How does a small protein grip a surface where greasy side chains lie scattered among charges? This site on a DUF3168 domain-containing protein offers leucine and methionine on its strands and isoleucine on a loop, surrounded by aspartates, glutamates and a lysine. A binder has to cover the hydrophobic groups without stripping water from charged ones and leaving them unpaired.

The target sequence: MCTRIYEVQQKIYQQLNDSALSASVYDYVPENTATPYVTFGTINSLSTSDKIAHGETVTLTIDVWSMSKGRKETVTIISEIEEALMIDIELDTADVLAQKIISREVFEEQYGLYHGEIEIEVMIDWNE

The starting design, a 64-residue helical minibinder: SELVDQFTYAELLRGYARILSLYEAAVENHPEPSAGMRDYQERAEAKLAMLADMIAIKEARGEN

Predicted starting complex, target first:
């Protein structure tokens, strides 16, 4: 069985897009896209498979970019993302056993550019 | 050609423990499970029962 990392990203994208976020979500950011916006960062999968159990735990980074003065806009968008992902995503090809946001961080990437970093963890079983 | 013969005793014990751990995570994280999650939980319960039966067969045969 193949990893579901792309489907996980797609379903998170869809769920964020269907929500009332204050920023557009991009998989690929067009040149000159205005802040604020949301993108995806690192995606990681750790196997939980053996001969009997077939699954993986996927961790995905969601990045918030803002040029607003101070951290308020970035934190607001993080809260909107948390609300949008309170309900587990639904995969077509696997079961979501647990979904949770495991970390949040806000920092100034460079002068006047704020970066929010959220990590979401999705534990899945491949339906076998 | 029985299904139990596809696994060693050690594989069955480890598989049982892993499925149980995943099942417990699913139950703990879904106190009011959706229809899909309830379906997963029922399939996991059935798989645990089947693994337990195969473990018992191995033990009765002295294949442990």
């Amino acid at each position: 069985m193949c990893t579901r990392i792309y489907e996980v990203q797609q379903k998170i994208y869809q769920q964020l897009n269907d929500s009332a976020l204050s920023a557009s979500v991009y998989d690929y950011v067009p040149e000159n896209t205005a802040t604020p916006y949301v993108t995806f960062g690192t995606i990681n999968s750790l196997s939980t498979s053996d001969k009997i159990a077939h699954g993986e735990t996927v961790t995905l980074t969601i990045d918030v970019w803002s040029m607003s003065k101070g951290r308020k806009e970035t934190v607001t968008i993080i809260s909107e993302i948390e609300e949008a992902l309170m309900i587990d995503i639904e995969l077509d090809t696997a079961d979501v056993l647990a979904q949770k946001i495991i970390s949040r961080e806000v920092f100034e990437e460079q002068y006047g550019l704020y970066h929010g970093e959220i990590e979401i963890e999705v534990m899945i079983d491949w339906n076998e | 050609s029985e299904l139990v013969d596809q696994f060693t005793y050690a594989e069955l014990l480890r598989g049982y423990a892993r499925i149980l751990s995943l099942y417990e995570a699913a139950v703990e994280n879904h106190p009011e499970p959706s229809a899909g999650m309830r379906d997963y939980q029922e399939r996991a319960e059935a798989k645990l029962a089947m693994l337990a039966d195969m473990i018992a067969i191995k033990e009765a045969r002295g294949e442990n």

At the start, the binder's F7, E11, R18 and I19 meet the target's loop from D50 to A53, while the binder's L22, A26 and Y40 gather around the target's L97. Each step mutates the best design so far and is compared with it. Structures and binding changes alike come from a model's assessment of each predicted interface, not from measurement.

## Step 1: F7M+Y40H

F7M+Y40H gives a predicted loss. Beforehand, F7, in the binder's first loop, rests against the target's K51 and I52, while Y40 on helix 3 covers the target's D95, L97 and D125. The variant cannot be placed reliably, so its contacts are unknown. Removing one aromatic ring and shrinking another may cost packing, but neither mutation can be blamed alone.

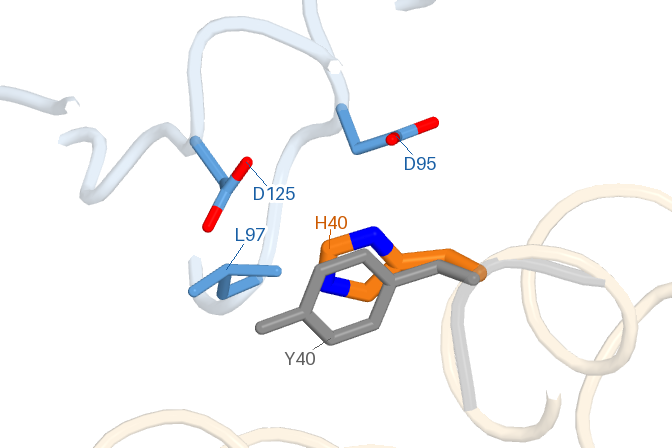
Y40H overlaid on the earlier pose, with the old side chain in gray, the new one in orange and the target's D95, L97 and D125 in blue. In every panel, a dashed line is a polar contact in that particular model; some don't hold up in repeat predictions, and the text doesn't count them.

## Step 2: F7D

On its own, F7D is predicted to be deleterious, and the binding arrangement is again uncertain. Phenylalanine offers a broad nonpolar face to the target's I52 and the hydrocarbon stem of K51. A short, charged aspartate probably cannot fill that role, and F7 stays.

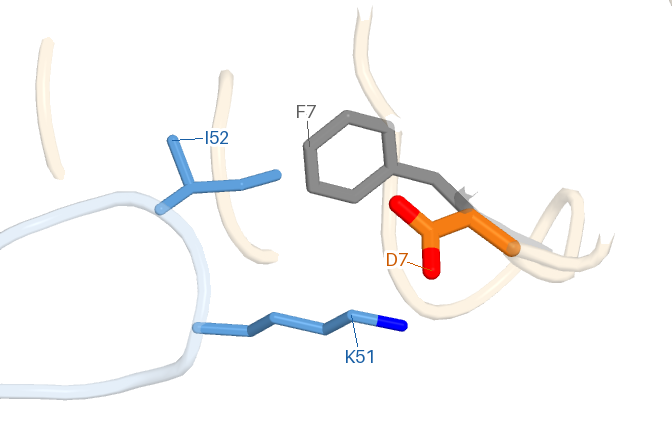
F7D superimposed on the earlier pose, beside the target's K51 and I52.

## Step 3: Q6N

The predicted effect of Q6N, in helix 1, is neutral. Both residues hydrogen bond to the target's K51 through their own backbone, which may be why a shorter side chain matters little. The binder's R43 picks up a hydrogen bond to the target's N127 without evident benefit, and the starting design is retained.

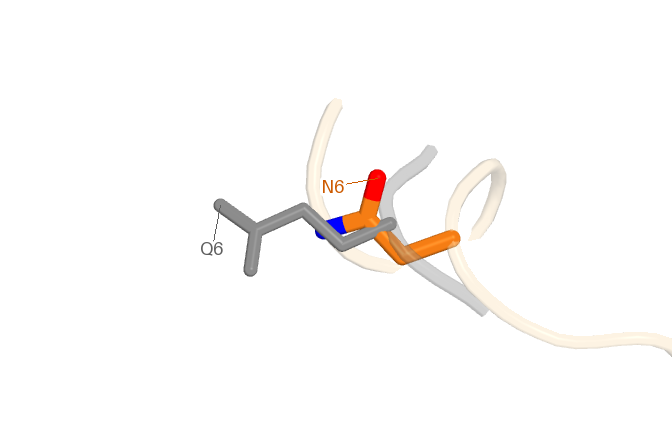
Q6N, with no target residue near enough to be drawn.

## Step 4: L12M

L12M, on helix 2, is predicted to be neutral and is not kept. The leucine only grazes the target's I52, so another hydrophobic residue of similar size might be expected to serve. The variant's placement is too uncertain to check that explanation.

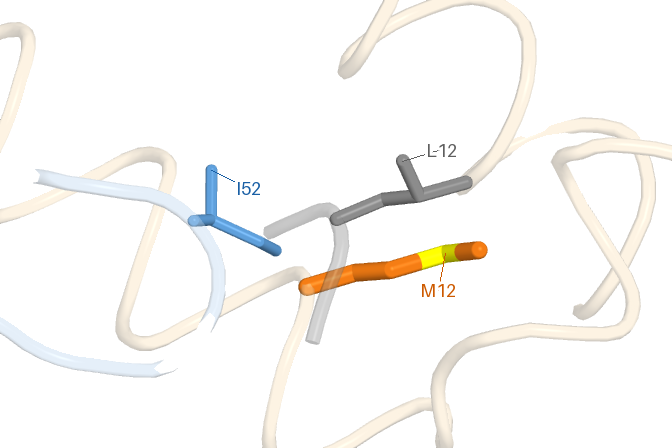
L12M next to the target's I52.

## Step 5: G36R

G36R brings a large predicted gain. Glycine at this helix 3 position makes no lasting contact, whereas arginine forms a salt bridge with the target's D95 and hydrogen bonds to the backbone of L91 and A94. Its long, positive side chain seems well suited to an acidic patch with available carbonyl oxygens. Farther along the helix, the binder's Y40 and R43 gain hydrogen bonds to the target's D125 and N127, respectively. This becomes the best design so far.

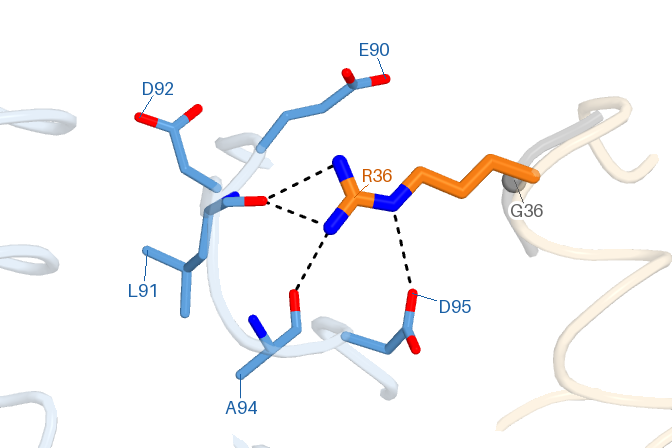
G36R among the target's E90, L91, D92, A94 and D95.

## Step 6: L13K+Y40W

For L13K+Y40W, the predicted effect is negative. Position 13 on helix 2 has no consistent target contact as either residue. Tryptophan at 40 keeps the tyrosine's contacts with the target's L97 and D125 but no longer lies against D95. The binder's R43 also loses its hydrogen bond to the target's N127, although the binder's N29 gains one to the target's D88. The larger ring may fit less well, but L13K could contribute too.

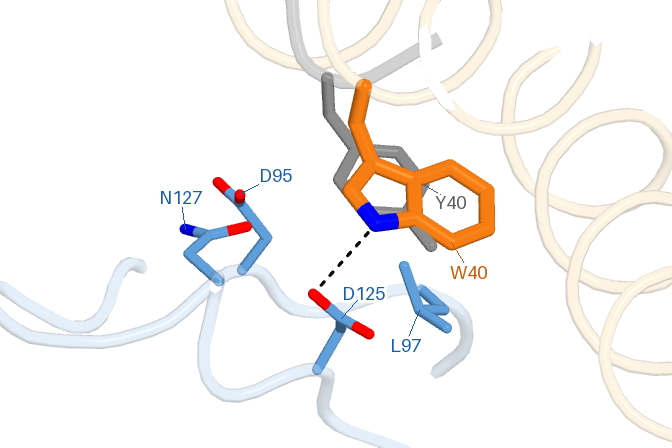
Y40W with the target's D95, L97, D125 and N127.

## Step 7: L12Q+R18T

A large predicted loss follows L12Q+R18T, both on helix 2. In the best design so far, R18 lies along the target's T48, D50 and A53, forms a salt bridge with D50 and hydrogen bonds to the backbone of S49. Threonine lacks that reach and charge, while glutamine puts a polar group near the target's I52. With no dependable structure for the complex, either or both could be responsible.

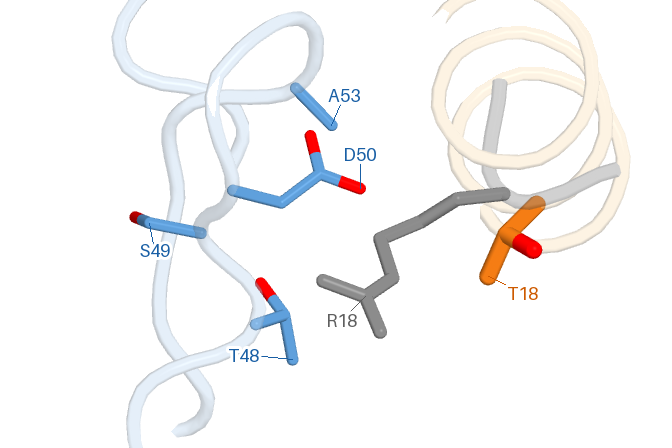
R18T overlaid on the earlier pose, near the target's T48, S49, D50 and A53.

## Step 8: R36A

R36A is predicted to be strongly deleterious. Alanine gives up the salt bridge to the target's D95 and the hydrogen bonds to the backbone of L91 and A94. Since alanine is an excellent helix former, this suggests that the benefit of G36R comes from arginine's interactions, beyond simply replacing a flexible glycine. R36 stays.

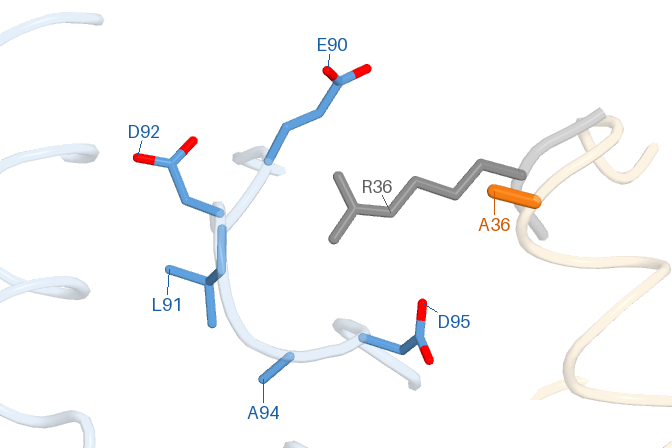
R36A facing the target's E90, L91, D92, A94 and D95.

## Step 9: L12E+R18G

The predicted effect of L12E+R18G is strongly negative, and the model settles on no clear arrangement. Glycine removes the side chain that pairs with the target's D50 and may loosen helix 2. Glutamate replaces a hydrophobic residue near the target's I52 and brings negative charge toward an acidic surface. These possible costs cannot be separated here.

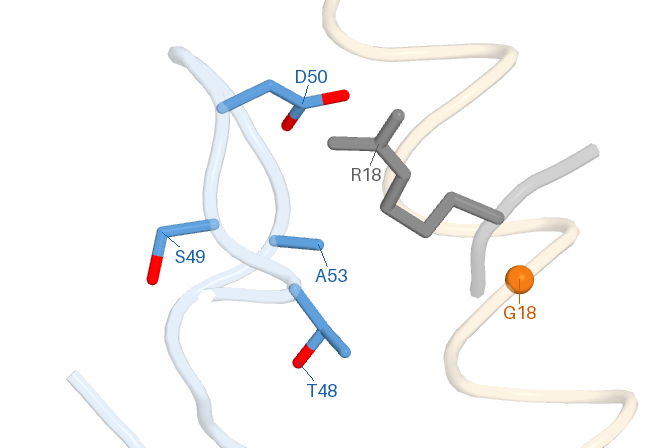
R18G superimposed on the earlier pose, with the target's T48, S49, D50 and A53.

## Step 10: A26F

A26F, on helix 2, produces a predicted loss. Phenylalanine touches the target's L97 just as alanine does, but the binder's L22, N29 and H30 lose their respective contacts with the target's M123, A98 and D88. New packing between the binder's K47 and the target's I52 does not compensate. The ring probably wedges apart surfaces that alanine lets sit close together.

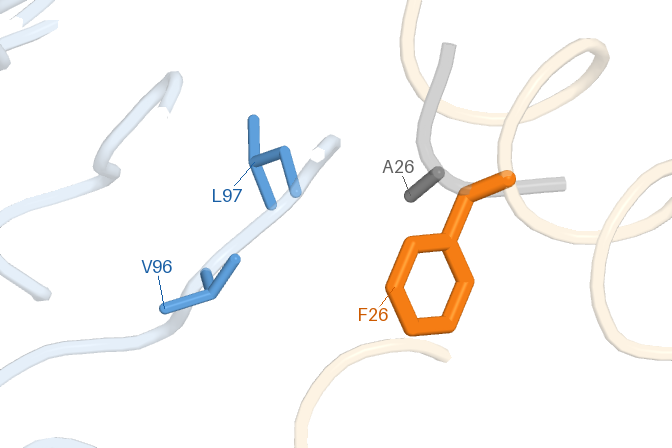
A26F beside the target's V96 and L97.

## Step 11: G15A

G15A leads to a large predicted loss. This helix 2 glycine just brushes the target's D50 and I52, and the alanine variant has no trustworthy placement. One possibility is that the helix passes so near the target loop that even a methyl group disturbs the fit. A residue with little contact can still be hard to replace.

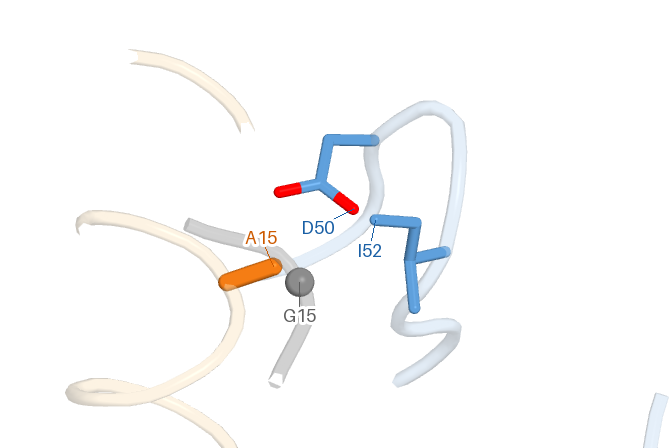
G15A near the target's D50 and I52.

## Step 12: N29M

N29M, at the end of helix 2, is predicted to be strongly deleterious. Asparagine and methionine both rest against the target's A98, so the contacts do not explain the difference. The smaller, polar N29 is retained.

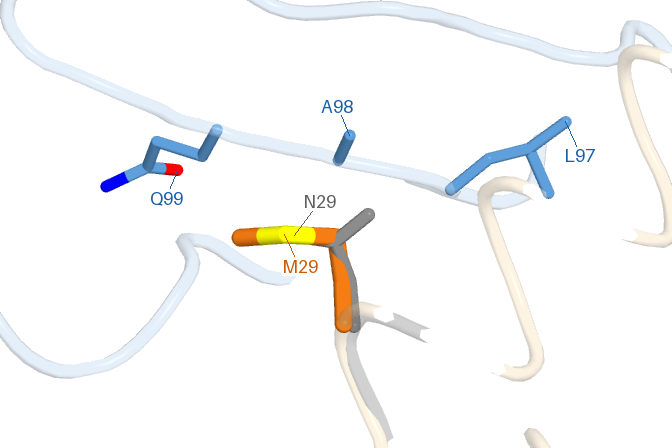
N29M alongside the target's L97, A98 and Q99.

## Step 13: R18T+I19T

R18T+I19T yields a predicted gain. T18 trades arginine's salt bridge for a hydrogen bond to the target's D50 and stays against A53. T19 only skims the target's I52 and A53, where isoleucine sits more snugly. Meanwhile, the binder's R14 settles against the target's D50, and the binder's K47 against the target's I52, so smaller side chains may let other residues close in.

Both mutations carry forward. R18T also appears in the large predicted loss of step 7, so its partner matters: L12Q may be harmful, I19T may be helpful, or both.

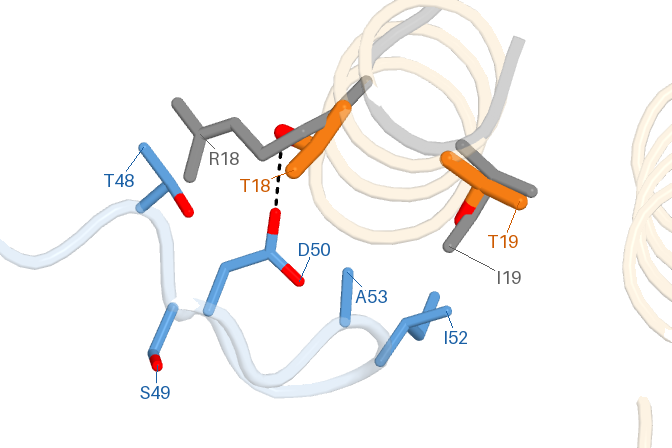
R18T+I19T with the target's T48, S49, D50, I52 and A53.

## Step 14: Y40W

Made alone, Y40W has a negative predicted effect. Tryptophan preserves the packing against the target's D95, L97 and D125, along with the hydrogen bond to D125. The losses lie elsewhere: the binder's R14 packing and T18 hydrogen bond with the target's D50 disappear, as does the bond from the binder's R43 to the target's N127. That bond also goes in step 6, suggesting that the bulkier ring shifts how the binder sits.

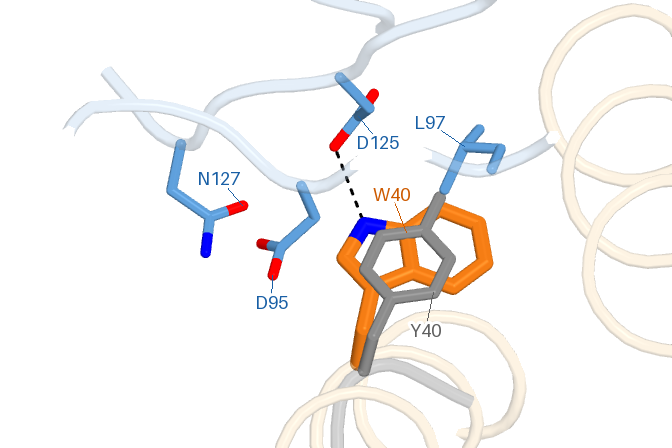
Y40W surrounded by the target's D95, L97, D125 and N127.

## Step 15: L12M

L12M, now in the design carrying R36, T18 and T19, leaves predicted binding about unchanged. Methionine makes the same glancing contact with the target's I52 as leucine. Together with step 4, this suggests that the position tolerates a similar hydrophobic side chain. L12 remains.

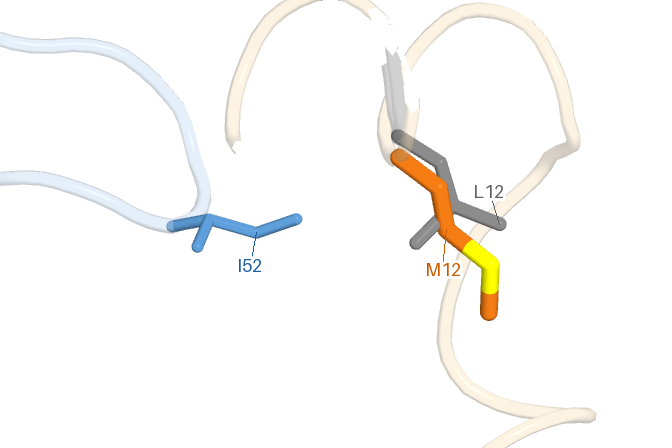
L12M beside the target's I52.

## Step 16: A25I

A25I, on helix 2, is predicted to be beneficial. Alanine reaches only the target's M123, while isoleucine spans both M123 and L97. The added hydrocarbon probably fills spare room over this hydrophobic patch, room that the neighboring position 26 seems to lack for a ring. I25 joins the best design so far.

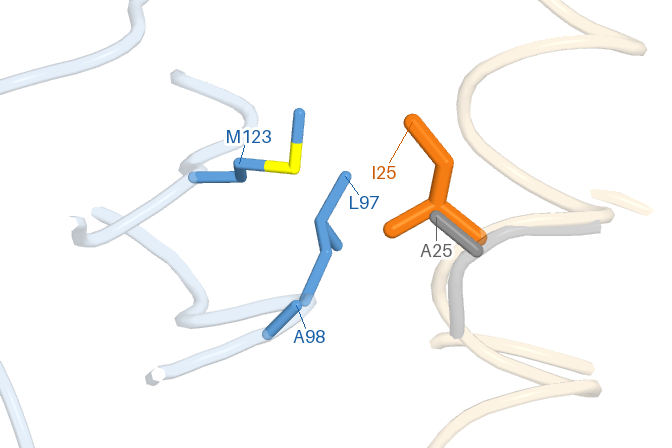
A25I with the target's L97, A98 and M123.

## Step 17: E11I+I25W

E11I+I25W causes a large predicted loss and leaves the complex without a reliable arrangement. On helix 2, E11 lies against the target's K51 and forms a salt bridge that isoleucine cannot make. Tryptophan may also be too large for the space I25 occupies over the target's L97 and M123. Either could account for the result, and neither is kept.

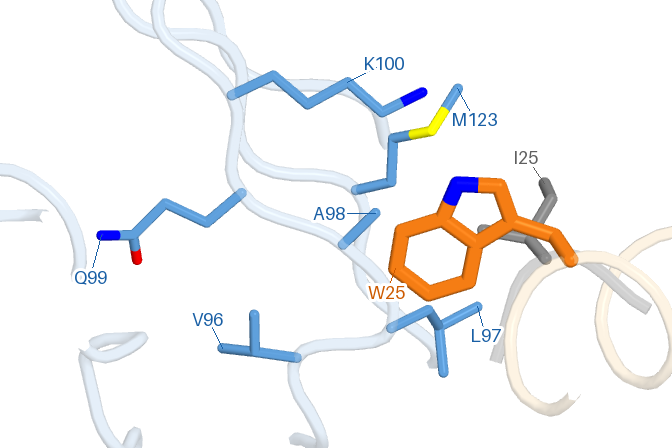
I25W overlaid on the earlier pose, near the target's V96 to K100 and M123.

## Step 18: K47R

The predicted effect of K47R, on helix 3, is strongly negative. Lysine lies along the target's I52 and hydrogen bonds to its backbone. Arginine holds no stable contact, and the binder's R43 loses its bond to the target's N127. Because the charge is unchanged, shape is the likely issue: a broad guanidinium group may not fit where lysine's compact tip does.

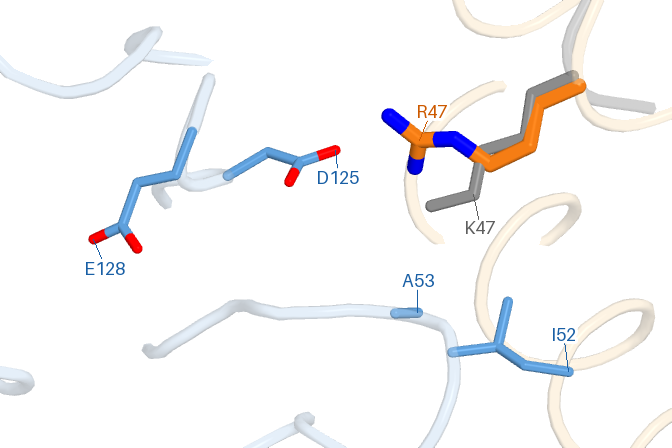
K47R with the target's I52, A53, D125 and E128.

## Step 19: G15F

G15F results in a large predicted loss. Where glycine hardly meets the target, phenylalanine presses against its D50, K51 and I52. However, the binder's E11, R14 and T18 lose their packing against the target's K51, D50 and A53, respectively. As with G15A, an added side chain seems to obstruct the close approach of helix 2, so G15 stays.

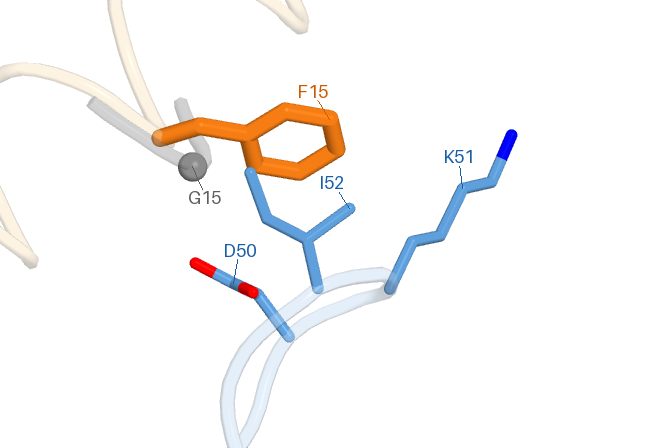
G15F against the target's D50, K51 and I52.

## What this target wants from a binder

The best design overall comes from step 16 and carries R18T+I19T+A25I+G36R. It shows a large predicted gain over the start, with a confidently modelled interface.

Its sequence: SELVDQFTYAELLRGYATTLSLYEIAVENHPEPSARMRDYQERAEAKLAMLADMIAIKEARGEN

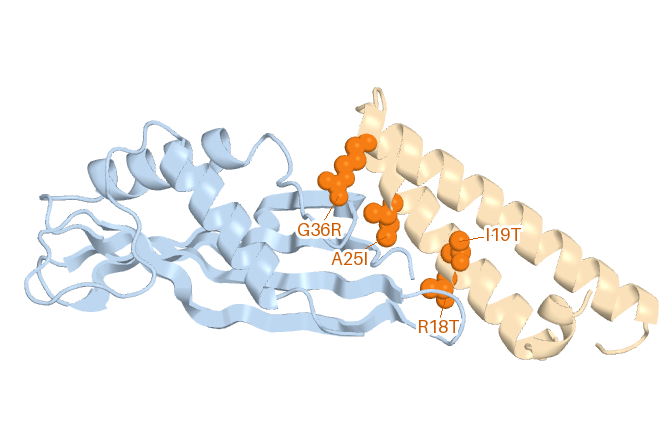
The final complex, with the target in pale blue, the binder in pale orange and side chains that differ from the start as orange spheres.

At the target's acidic patch, the predictions favor long, positive side chains. The binder's R36 is the clearest case, pairing with the target's E90 and D95 in the final model while bonding to nearby backbone. The binder's R43 supports it at the target's D95 and N127.

Over the target's L97 and M123, they favor carefully sized packing from the binder: leucine at 22, isoleucine at 25, a small alanine at 26, and tyrosine rather than tryptophan at 40. The binder's polar N29 and H30 line the edge.

Along the target's D50 to A53 loop, the favored binder has an aromatic F7, an acidic E11 opposite the target's K51, and lysine at 47 against the target's I52. Threonines at 18 and 19 are favored as a pair, with the binder's T18 and R14 sharing the target's D50.

The predictions argue against adding a side chain at binder position 15, putting aspartate at 7, enlarging 26 to phenylalanine or 29 to methionine, shortening R36, or treating arginine as a substitute for K47. Polar residues at 12 and tryptophan at 25 are also suspect, though they appear only alongside other mutations.